The target is an Rrf2 family transcriptional regulator from Alicyclobacillaceae.

Target sequence: MKVSRKTEYGLRAMVALASMAGVDRTVPLRQVAEAESIPEQFLDQIMAKLRRAGFVTSVRGAGGGYQLSRPPEAISIGALVRLLEGSLAPIACVTEEGNESPESVCDLYRSCRTRNVWMRVAVAVTNALDALTLADVMYDDIPLHA

Starting binder sequence: GFARFDRAFAAARERHREDGSDDLPDDENNRRFLVSAKRALEELARANGLSLRIEMDDEEADDDDFERLFQILYALFRRLQQ

Folding the sequences together gives this model.
């Protein structure tokens, strides 16, 4: 699975936001963009998507910015990745839950012998990501090397 | 960092007289962003003596275009920093 820049920077922005303010105050968009070296206009679009999905709220005016909509312990990493990346499934004929996709156009849909491999991958990826919260990433002592 | 892109983006949006709006459907808001970002990148490159033409279907721009424009932005800025 390849992670898009949108997904990576969306996750980094969420971690930065949680670290700077939690749910107690807002952080200006420019401050997050500068801290994470993300182009502000692109970050604005990413944050708008997160806001519409209910992960952050925005406040206008002086002292405005973004803040988490709920505590980091209540924010699923799997939900964030799914929102930003789309499907977690490795191929089109499998859902991220490891079921047959109703939107599949594969001619071998009913007779495919390899689909079970990808169903297992989809379940494994989904389970791994859904086991993590934003808090786990914030407070995890595993280093992200510079 | 990316202040030059931010200024070019604001100028491109003003030239088209299209604003992002909370009332627009998400797909249309994203499409308008992508068109403005494309134009900003082309203008920024031109302003710095570079020829850049981004092939994009403005009417059908989507998340694949988002990733591509993101990559072009980083490539352009890396070149401008040299």
């Amino acid at each position: 699975m390849k992670v898009s820049r949108k997904t990576e920077y969306g996750l980094r922005a969420m971690v930065a936001l949680a670290s700077m303010a939690g749910v107690d105050r807002t952080v200006p968009l420019r401050q997050v963009a500068e801290a994470e070296s993300i182009p502000e206009q692109f970050l604005d679009q990413i944050m708008a998507k997160l806001r519409r999905a209910g992960f952050v709220t925005s406040v206008r005016g002086a002292g405005g910015g973004y803040q988490l909509s709920r505590p980091p312990e209540a924010i699923s990493i799997g939900a964030l990745v799914r929102l930003l990346e789309g499907s977690l499934a490795p191929i089109a004929c499998v859902t991220e839950e490891g079921n047959e996709s109703p939107e599949s156009v594969c001619d071998l849909y009913r007779s495919c012998r390899t689909r079970n491999v990808w169903m297992r991958v989809a379940v494994a990826v989904t389970n791994a990501l859904d086991a993590l919260t934003l808090a786990d990433v914030m407070y995890d002592d595993i280093p992200l090397h510079a | 960092g990316f202040a030059r892109f931010d200024r070019a983006f604001a100028a491109a949006r003003e030239r088209h007289r299209e604003d992002g709006s909370d009332d627009l459907p998400d797909d249309e808001n994203n499409r308008r962003f992508l068109v403005s970002a494309k134009r900003a990148l082309e203008e920024l490159a031109r302003a710095n003596g570079l020829s850049l033409r981004i092939e994009m279907d403005d009417e059908e721009a989507d998340d694949d275009d988002f990733e591509r424009l993101f990559q072009i932005l980083y490539a352009l800025f890396r070149r401008l920093q040299q």

All structures and outcomes described here come from computation, and none has been measured in an experiment.

What happens when the starting binder, our first template, takes arginine in place of Asp6 and tyrosine in place of Asp63? Asp6, in helix 1, hydrogen-bonds to the backbone of target Gln41 but lies near the like-charged Glu40, while Asp63, in helix 3, forms a salt bridge with target Lys6. The mutant comes out far behind in the prediction and has no reliable placement on the target. Losing those two polar links may cost more than a positive charge near Glu40 can repay.

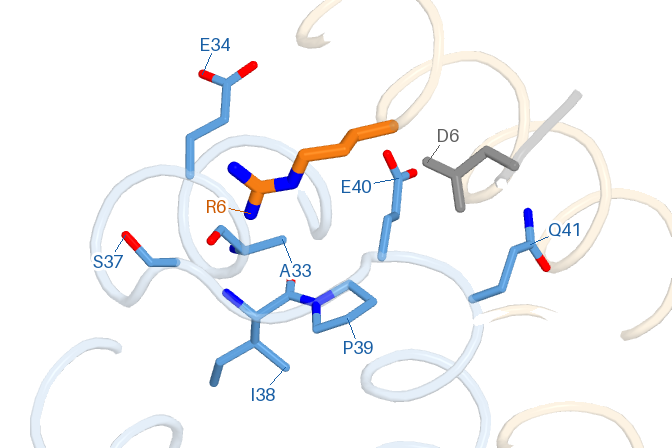
Arginine in place of Asp6, laid onto the template's pose near target Pro39, Glu40 and Gln41, with the old side chain gray, the new one orange and target residues blue. Only one of the repeated predictions is pictured each time, with dashes for its possible hydrogen bonds; the text goes by what most predictions agree on, which may be fewer bonds.

How about tyrosine in place of Arg13, a helix 1 residue with no lasting contact with the target? The modelled interaction gets stronger, and this mutant becomes the template. Tyr13 rests against target Gln41, probably offering a firmer surface than a flexible arginine does. Nearby, binder Phe2 gains target Ser37, binder Asp6 now meets target Pro39 and the Glu40 backbone, and binder Phe5 loses target Phe42.

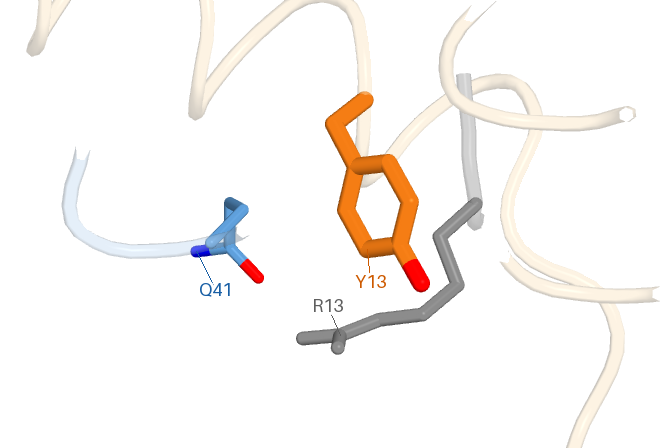
Tyrosine in place of Arg13 beside target Gln41, with the old binder laid onto the new pose.

What do you expect from aspartate in place of Phe9 and valine in place of Phe66? In the template, Phe9 of helix 1 touches target Gln41 and Phe42, and Phe66 of helix 3 touches target Lys6, Phe42, Gln45 and Ile46. The prediction puts this mutant far behind, with no dependable binding position. Both changes take a ring away from target Phe42, a likely cause, though their shares cannot be separated.

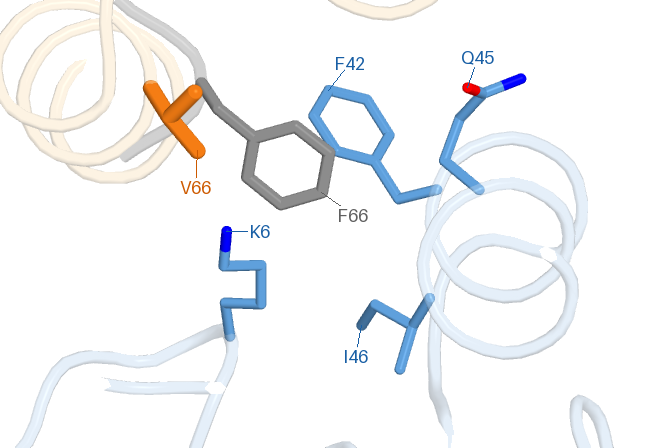
Valine in place of Phe66, laid onto the template's pose among target Lys6, Phe42, Gln45 and Ile46.

And with alanine in place of Phe33 and serine in place of Leu73? Phe33, in helix 2, lies against target Gln41, Phe42 and Gln45, and Leu73, in helix 3, against target Pro39 and Phe42. The modelled interaction gets much weaker, and the binder's position becomes uncertain. Two small side chains presumably leave gaps over this largely nonpolar patch.

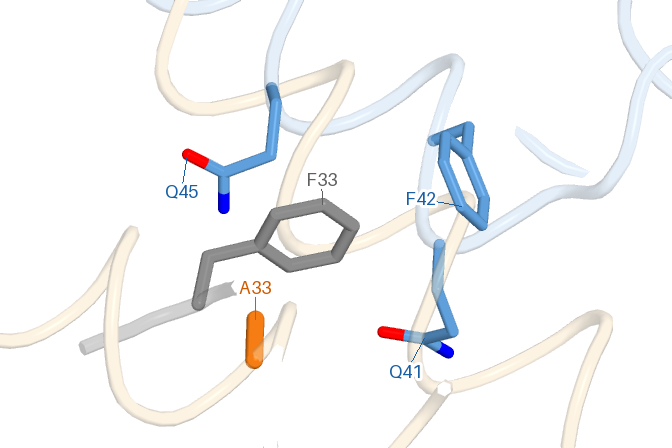
Alanine in place of Phe33, overlaid on the template's pose with target Gln41, Phe42 and Gln45.

How does helix 2 respond to serine in place of Asn29 and asparagine in place of Phe33? Asn29 only grazes target Gln45, whereas Phe33 covers that residue along with target Gln41 and Phe42. This mutant falls far behind in the prediction and yields no trustworthy complex. Since Asn29 touches so little, trading the ring for a small polar amide is the likelier cause.

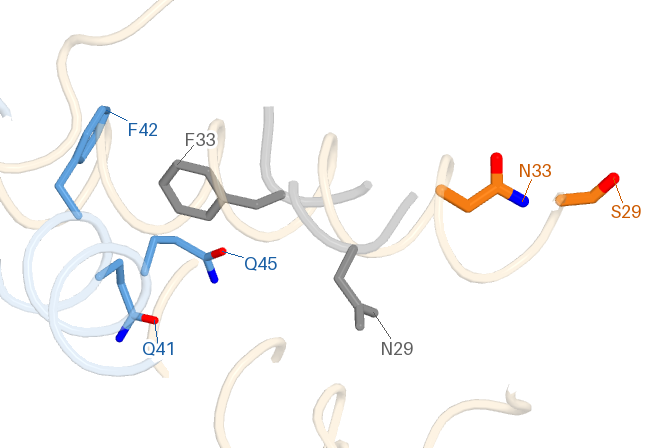
Asparagine in place of Phe33 and serine in place of Asn29, laid onto the template's pose by target Gln41, Phe42 and Gln45.

What if helix 1 carries leucine in place of Phe2 and glycine in place of Glu14? Phe2 lies along the target's loop at Ser37, Ile38 and Pro39, and Glu14 just brushes target Gln41. The modelled interaction becomes far weaker. Leu2 reaches only Ser37, and Gly14 makes no regular contact. Reduced coverage of the loop could be responsible, as could glycine's tendency to loosen a helix.

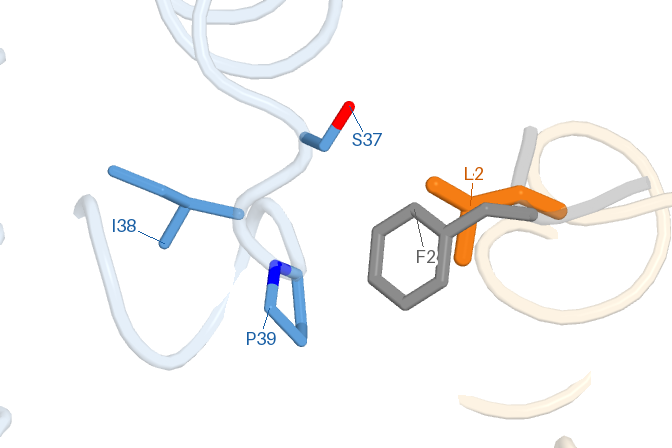
Leucine in place of Phe2, next to target Ser37, Ile38 and Pro39.

Where would you rank leucine in place of Asp6 together with aspartate in place of Glu67? Asp6 touches target Pro39 and bonds to the Glu40 backbone, while Glu67, in helix 3, touches target Ser4 and Arg5 and bonds to the Arg5 backbone. The pair comes out behind in the prediction. Leu6 keeps Pro39 and removes the charge conflict, but its side chain cannot hydrogen-bond. The shorter Asp67 keeps Ser4 and bonds to the backbone of target Lys6, giving up Arg5. Binder Phe2 also slips off target Ile38 and Pro39, so several small losses may be adding up.

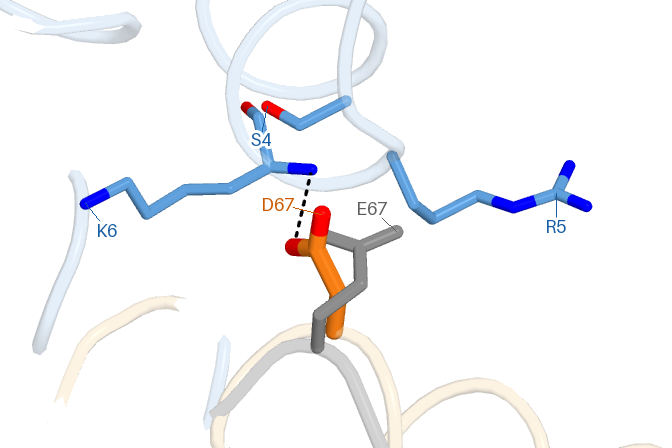
Aspartate in place of Glu67, with target Ser4, Arg5 and Lys6.

What comes of phenylalanine in place of Tyr74? This helix 3 tyrosine touches target Tyr9 and Pro39 and hydrogen-bonds to the backbone of target Ser37. The prediction is about level, so the template keeps its tyrosine. Phe74 lacks the hydrogen bond but retains both ring contacts and adds target Arg5, which suggests that the ring matters more here than the hydroxyl.

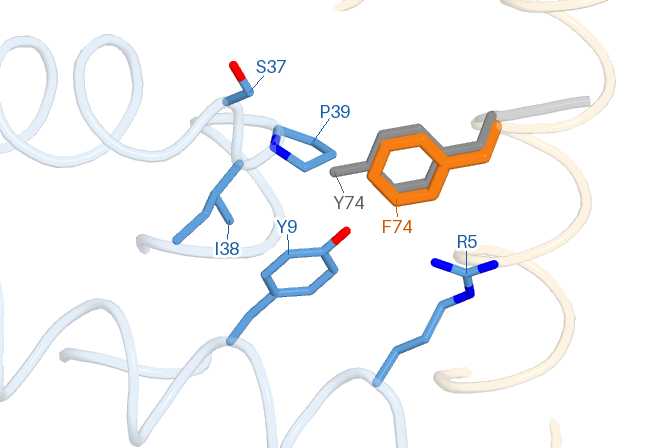
Phenylalanine in place of Tyr74, among target Arg5, Tyr9, Ser37 and Pro39.

Which way does it go with asparagine in place of Ala10 and aspartate in place of Gln71? Ala10, in helix 1, hardly reaches target Gln41, and Gln71, in helix 3, only skims target Arg5. This mutant comes out ahead in the prediction, and both changes enter the template. Asn10 hydrogen-bonds to target Glu40, Asp71 forms a salt bridge with Arg5, and binder Glu67 gains a bond to the backbone of target Lys6. Each new side chain appears to suit a charged neighbour, though either might supply most of the gain.

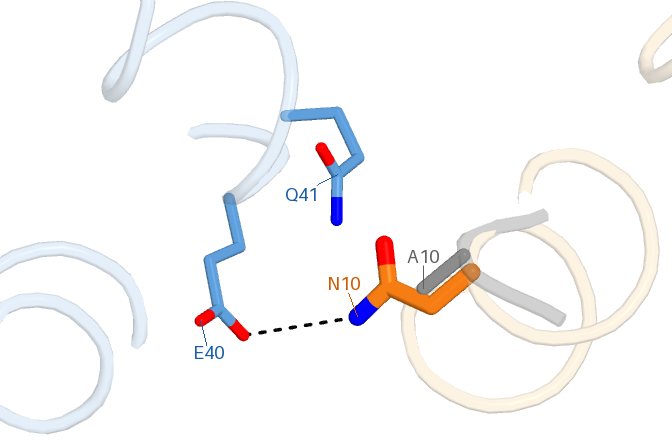
Asparagine in place of Ala10, beside target Glu40 and Gln41.

What about glutamine in place of Gly20, a loop residue that makes no consistent contact with the target? The modelled interaction is essentially unchanged, and the template keeps glycine. Gln20 does hydrogen-bond to target Gln45, and binder Asp22 gains a salt bridge with target Arg51. The contacts do not explain why these additions bring no benefit.

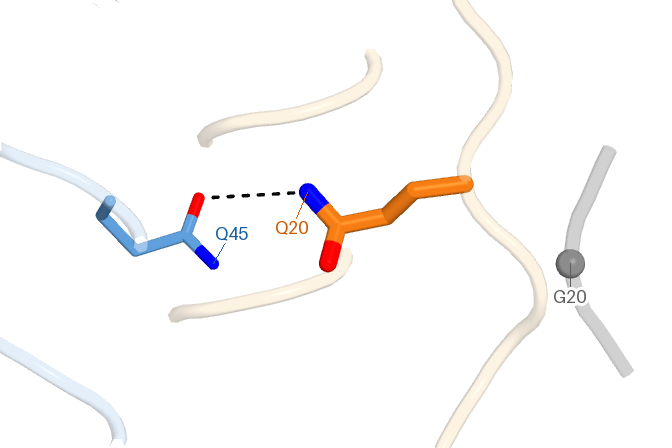
Glutamine in place of Gly20, near target Gln45.

How does the binder fare with leucine in place of both Asp26 and Phe70? Asp26, in helix 2, forms a salt bridge with target Arg52, and Phe70, in helix 3, sits among target Arg5, Tyr9, Pro39 and Phe42. The modelled interaction gets stronger, and both leucines are carried into the template. Leu26 lies against target Ala48, Lys49 and Arg52, while Leu70 keeps all the partners of the old ring. The backbone of binder Leu24 now bonds to Arg52, and binder Tyr74 touches Arg5 and bonds to Tyr9. In exchange, binder Phe2 loses target Ser37 and Ile38, and binder Phe66 loses target Gln45. Leu26 may suit the nonpolar stems of lysine and arginine, and Leu70 may give Tyr74 room to settle, but neither change is tested alone.

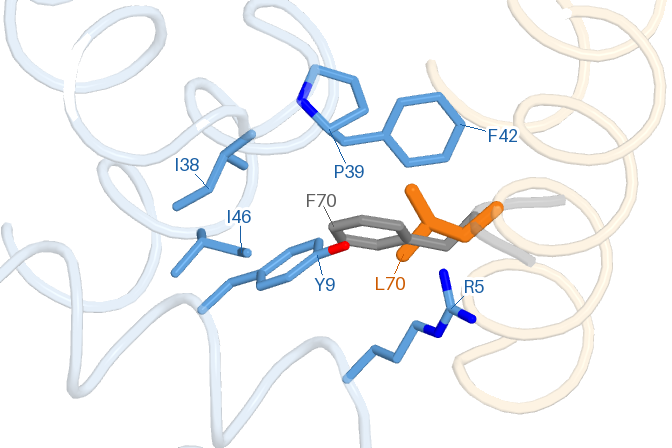
Leucine in place of Phe70, surrounded by target Arg5, Tyr9, Pro39 and Phe42.

What follows from aspartate in place of both Pro25 and Phe33? Pro25, in the loop before helix 2, has only a glancing contact with target Arg52, and Phe33 still covers target Gln41, Phe42 and Gln45. The mutant lands far behind in the prediction and cannot be placed with any certainty. Burying a charge against Phe42 is probably costly, and losing proline may also relax the loop.

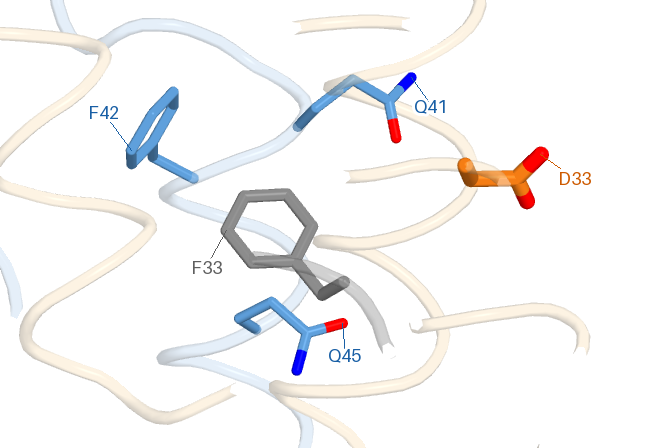
Aspartate in place of Phe33, superimposed on the template's pose with target Gln41, Phe42 and Gln45.

What would you guess for aspartate in place of Asn10 and arginine in place of Tyr13? Asn10 hydrogen-bonds to target Glu40, and Tyr13 leans on target Gln41. The modelled interaction weakens greatly, leaving no convincing arrangement of the two proteins. Arginine has already ranked below tyrosine at position 13, and Asp10 probably adds to the loss by facing Glu40 with a like charge.

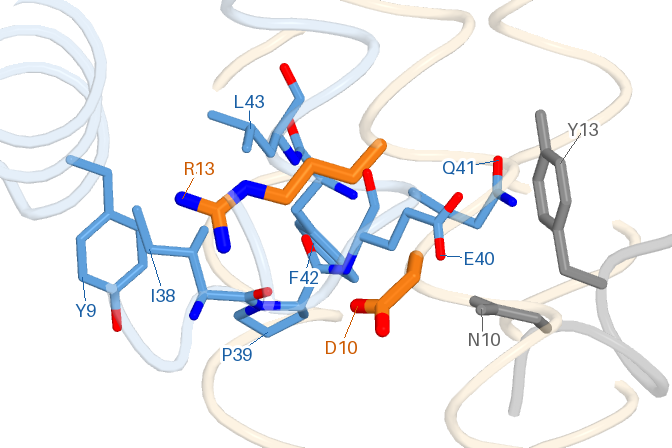
Arginine in place of Tyr13 and aspartate in place of Asn10, laid onto the template's pose near target Glu40, Gln41 and Phe42.

And leucine in place of Phe2, paired with isoleucine in place of Phe33? By now Phe2 touches only target Pro39, while Phe33 retains target Gln41, Phe42 and Gln45. In the prediction this mutant trails far behind, its position unresolved. Being nonpolar may not be enough at position 33, where a branched side chain cannot copy a flat ring, although Leu2 could share the blame.

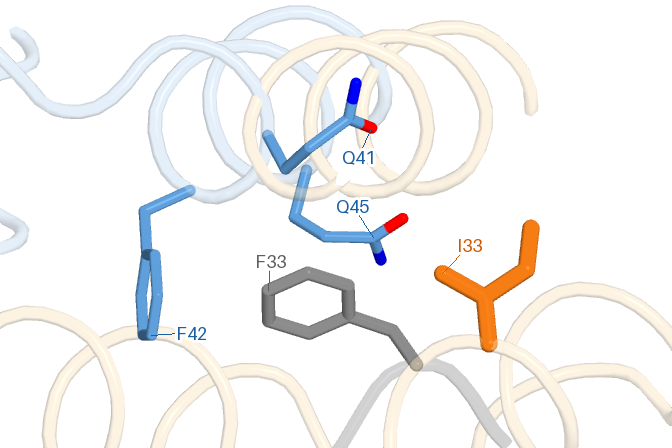
Isoleucine in place of Phe33, overlaid on the template's pose beside target Gln41, Phe42 and Gln45.

What is the effect of methionine in place of Phe9 and histidine in place of Asn10? Phe9 meets target Gln41 and Phe42, and its neighbour Asn10 bonds to target Glu40. The result is a much weaker modelled interaction, with no settled geometry. Flexible methionine may fill the ring's space poorly, and the larger histidine may not reproduce the amide's hydrogen bond.

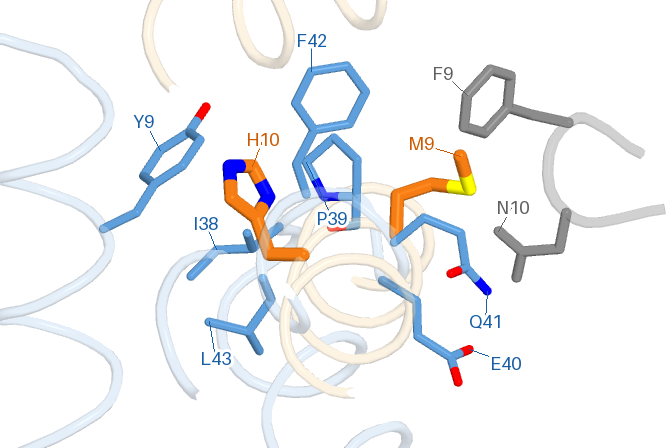
Methionine in place of Phe9 and histidine in place of Asn10, laid onto the template's pose by target Glu40, Gln41 and Phe42.

How does helix 3 take tryptophan in place of Phe66 and alanine in place of Leu69? Both old residues touch target Phe42, and Phe66 also meets target Lys6 and Ile46. The prediction leaves the mutant far behind, without a credible bound structure. Tryptophan may crowd one spot while alanine leaves a hollow at the next, so added bulk need not make up for bulk removed nearby.

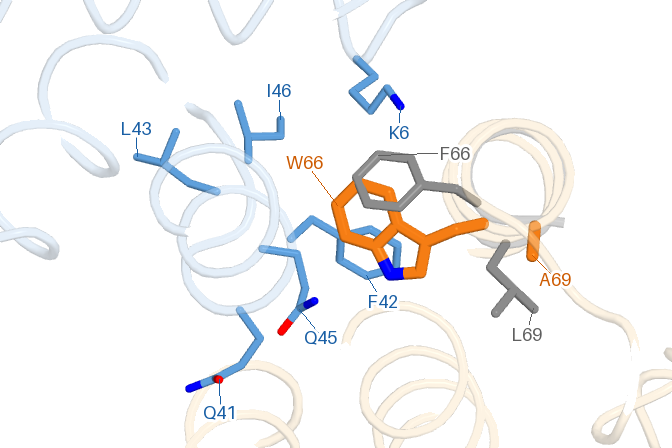
Tryptophan in place of Phe66 and alanine in place of Leu69, laid onto the template's pose with target Lys6, Phe42 and Ile46.

What does tyrosine in place of Leu70 do, given that the leucine sits among target Arg5, Tyr9, Pro39 and Phe42? The modelled interaction gets far weaker. Tyr70 keeps those partners and even hydrogen-bonds to Tyr9, and binder Phe2 regains target Ser37 and Ile38. However, binder Tyr74 loses its own bond to Tyr9 and its contacts with Arg5 and Pro39. Since phenylalanine fits at position 70 in earlier templates, the added hydroxyl is the likely trouble, perhaps because it displaces Tyr74 or is costly to bury.

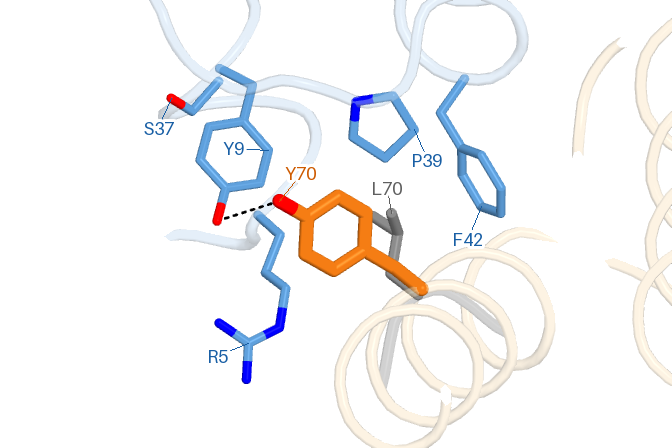
Tyrosine in place of Leu70, among target Arg5, Tyr9, Pro39 and Phe42.

Which design, then, is best overall? It is the template carrying Asn10, Tyr13, Leu26, Leu70 and Asp71, which comes out far ahead of the starting binder in the prediction.

Its sequence: GFARFDRAFNAAYERHREDGSDDLPLDENNRRFLVSAKRALEELARANGLSLRIEMDDEEADDDDFERLLDILYALFRRLQQ

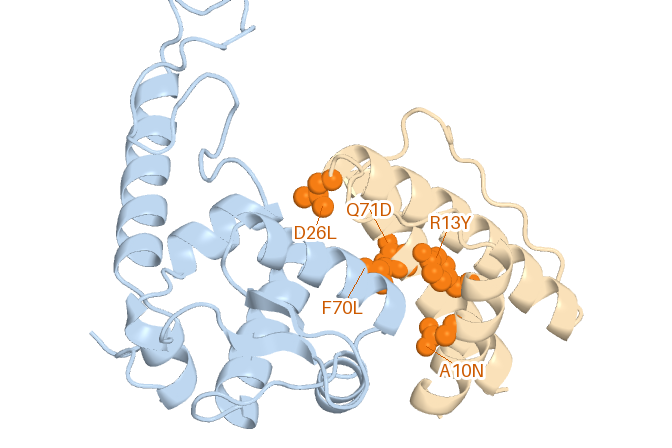
The whole final complex, with the target pale blue, the binder pale orange and the side chains that differ from the start as orange spheres.

So what does this target want from a binder? The predictions favor a close nonpolar fit around target Phe42 and Pro39, supplied by phenylalanines at binder positions 9, 33 and 66 and leucines at 69, 70 and 73. Most of these are changed only in pairs, so the evidence is firmer for the group than for any one member. Around them, the predictions favor tyrosine at 13 against target Gln41, a tyrosine or phenylalanine ring at 74 and, less certainly, phenylalanine at 2 and leucine at 26.

At the rim, the favored design matches polar partners: binder Asn10 with target Glu40, binder Asp71 and Asp63 with target Arg5 and Lys6 respectively, and binder Asp6 and Glu67 with the target's backbone. The predictions argue against small or polar residues in the central cluster and against tyrosine at 70, and more tentatively against tryptophan at 66, a negative charge at 10 and glycine within helix 1. An extra hydrogen bond, as positions 20 and 70 show, is no guarantee of a stronger modelled interaction.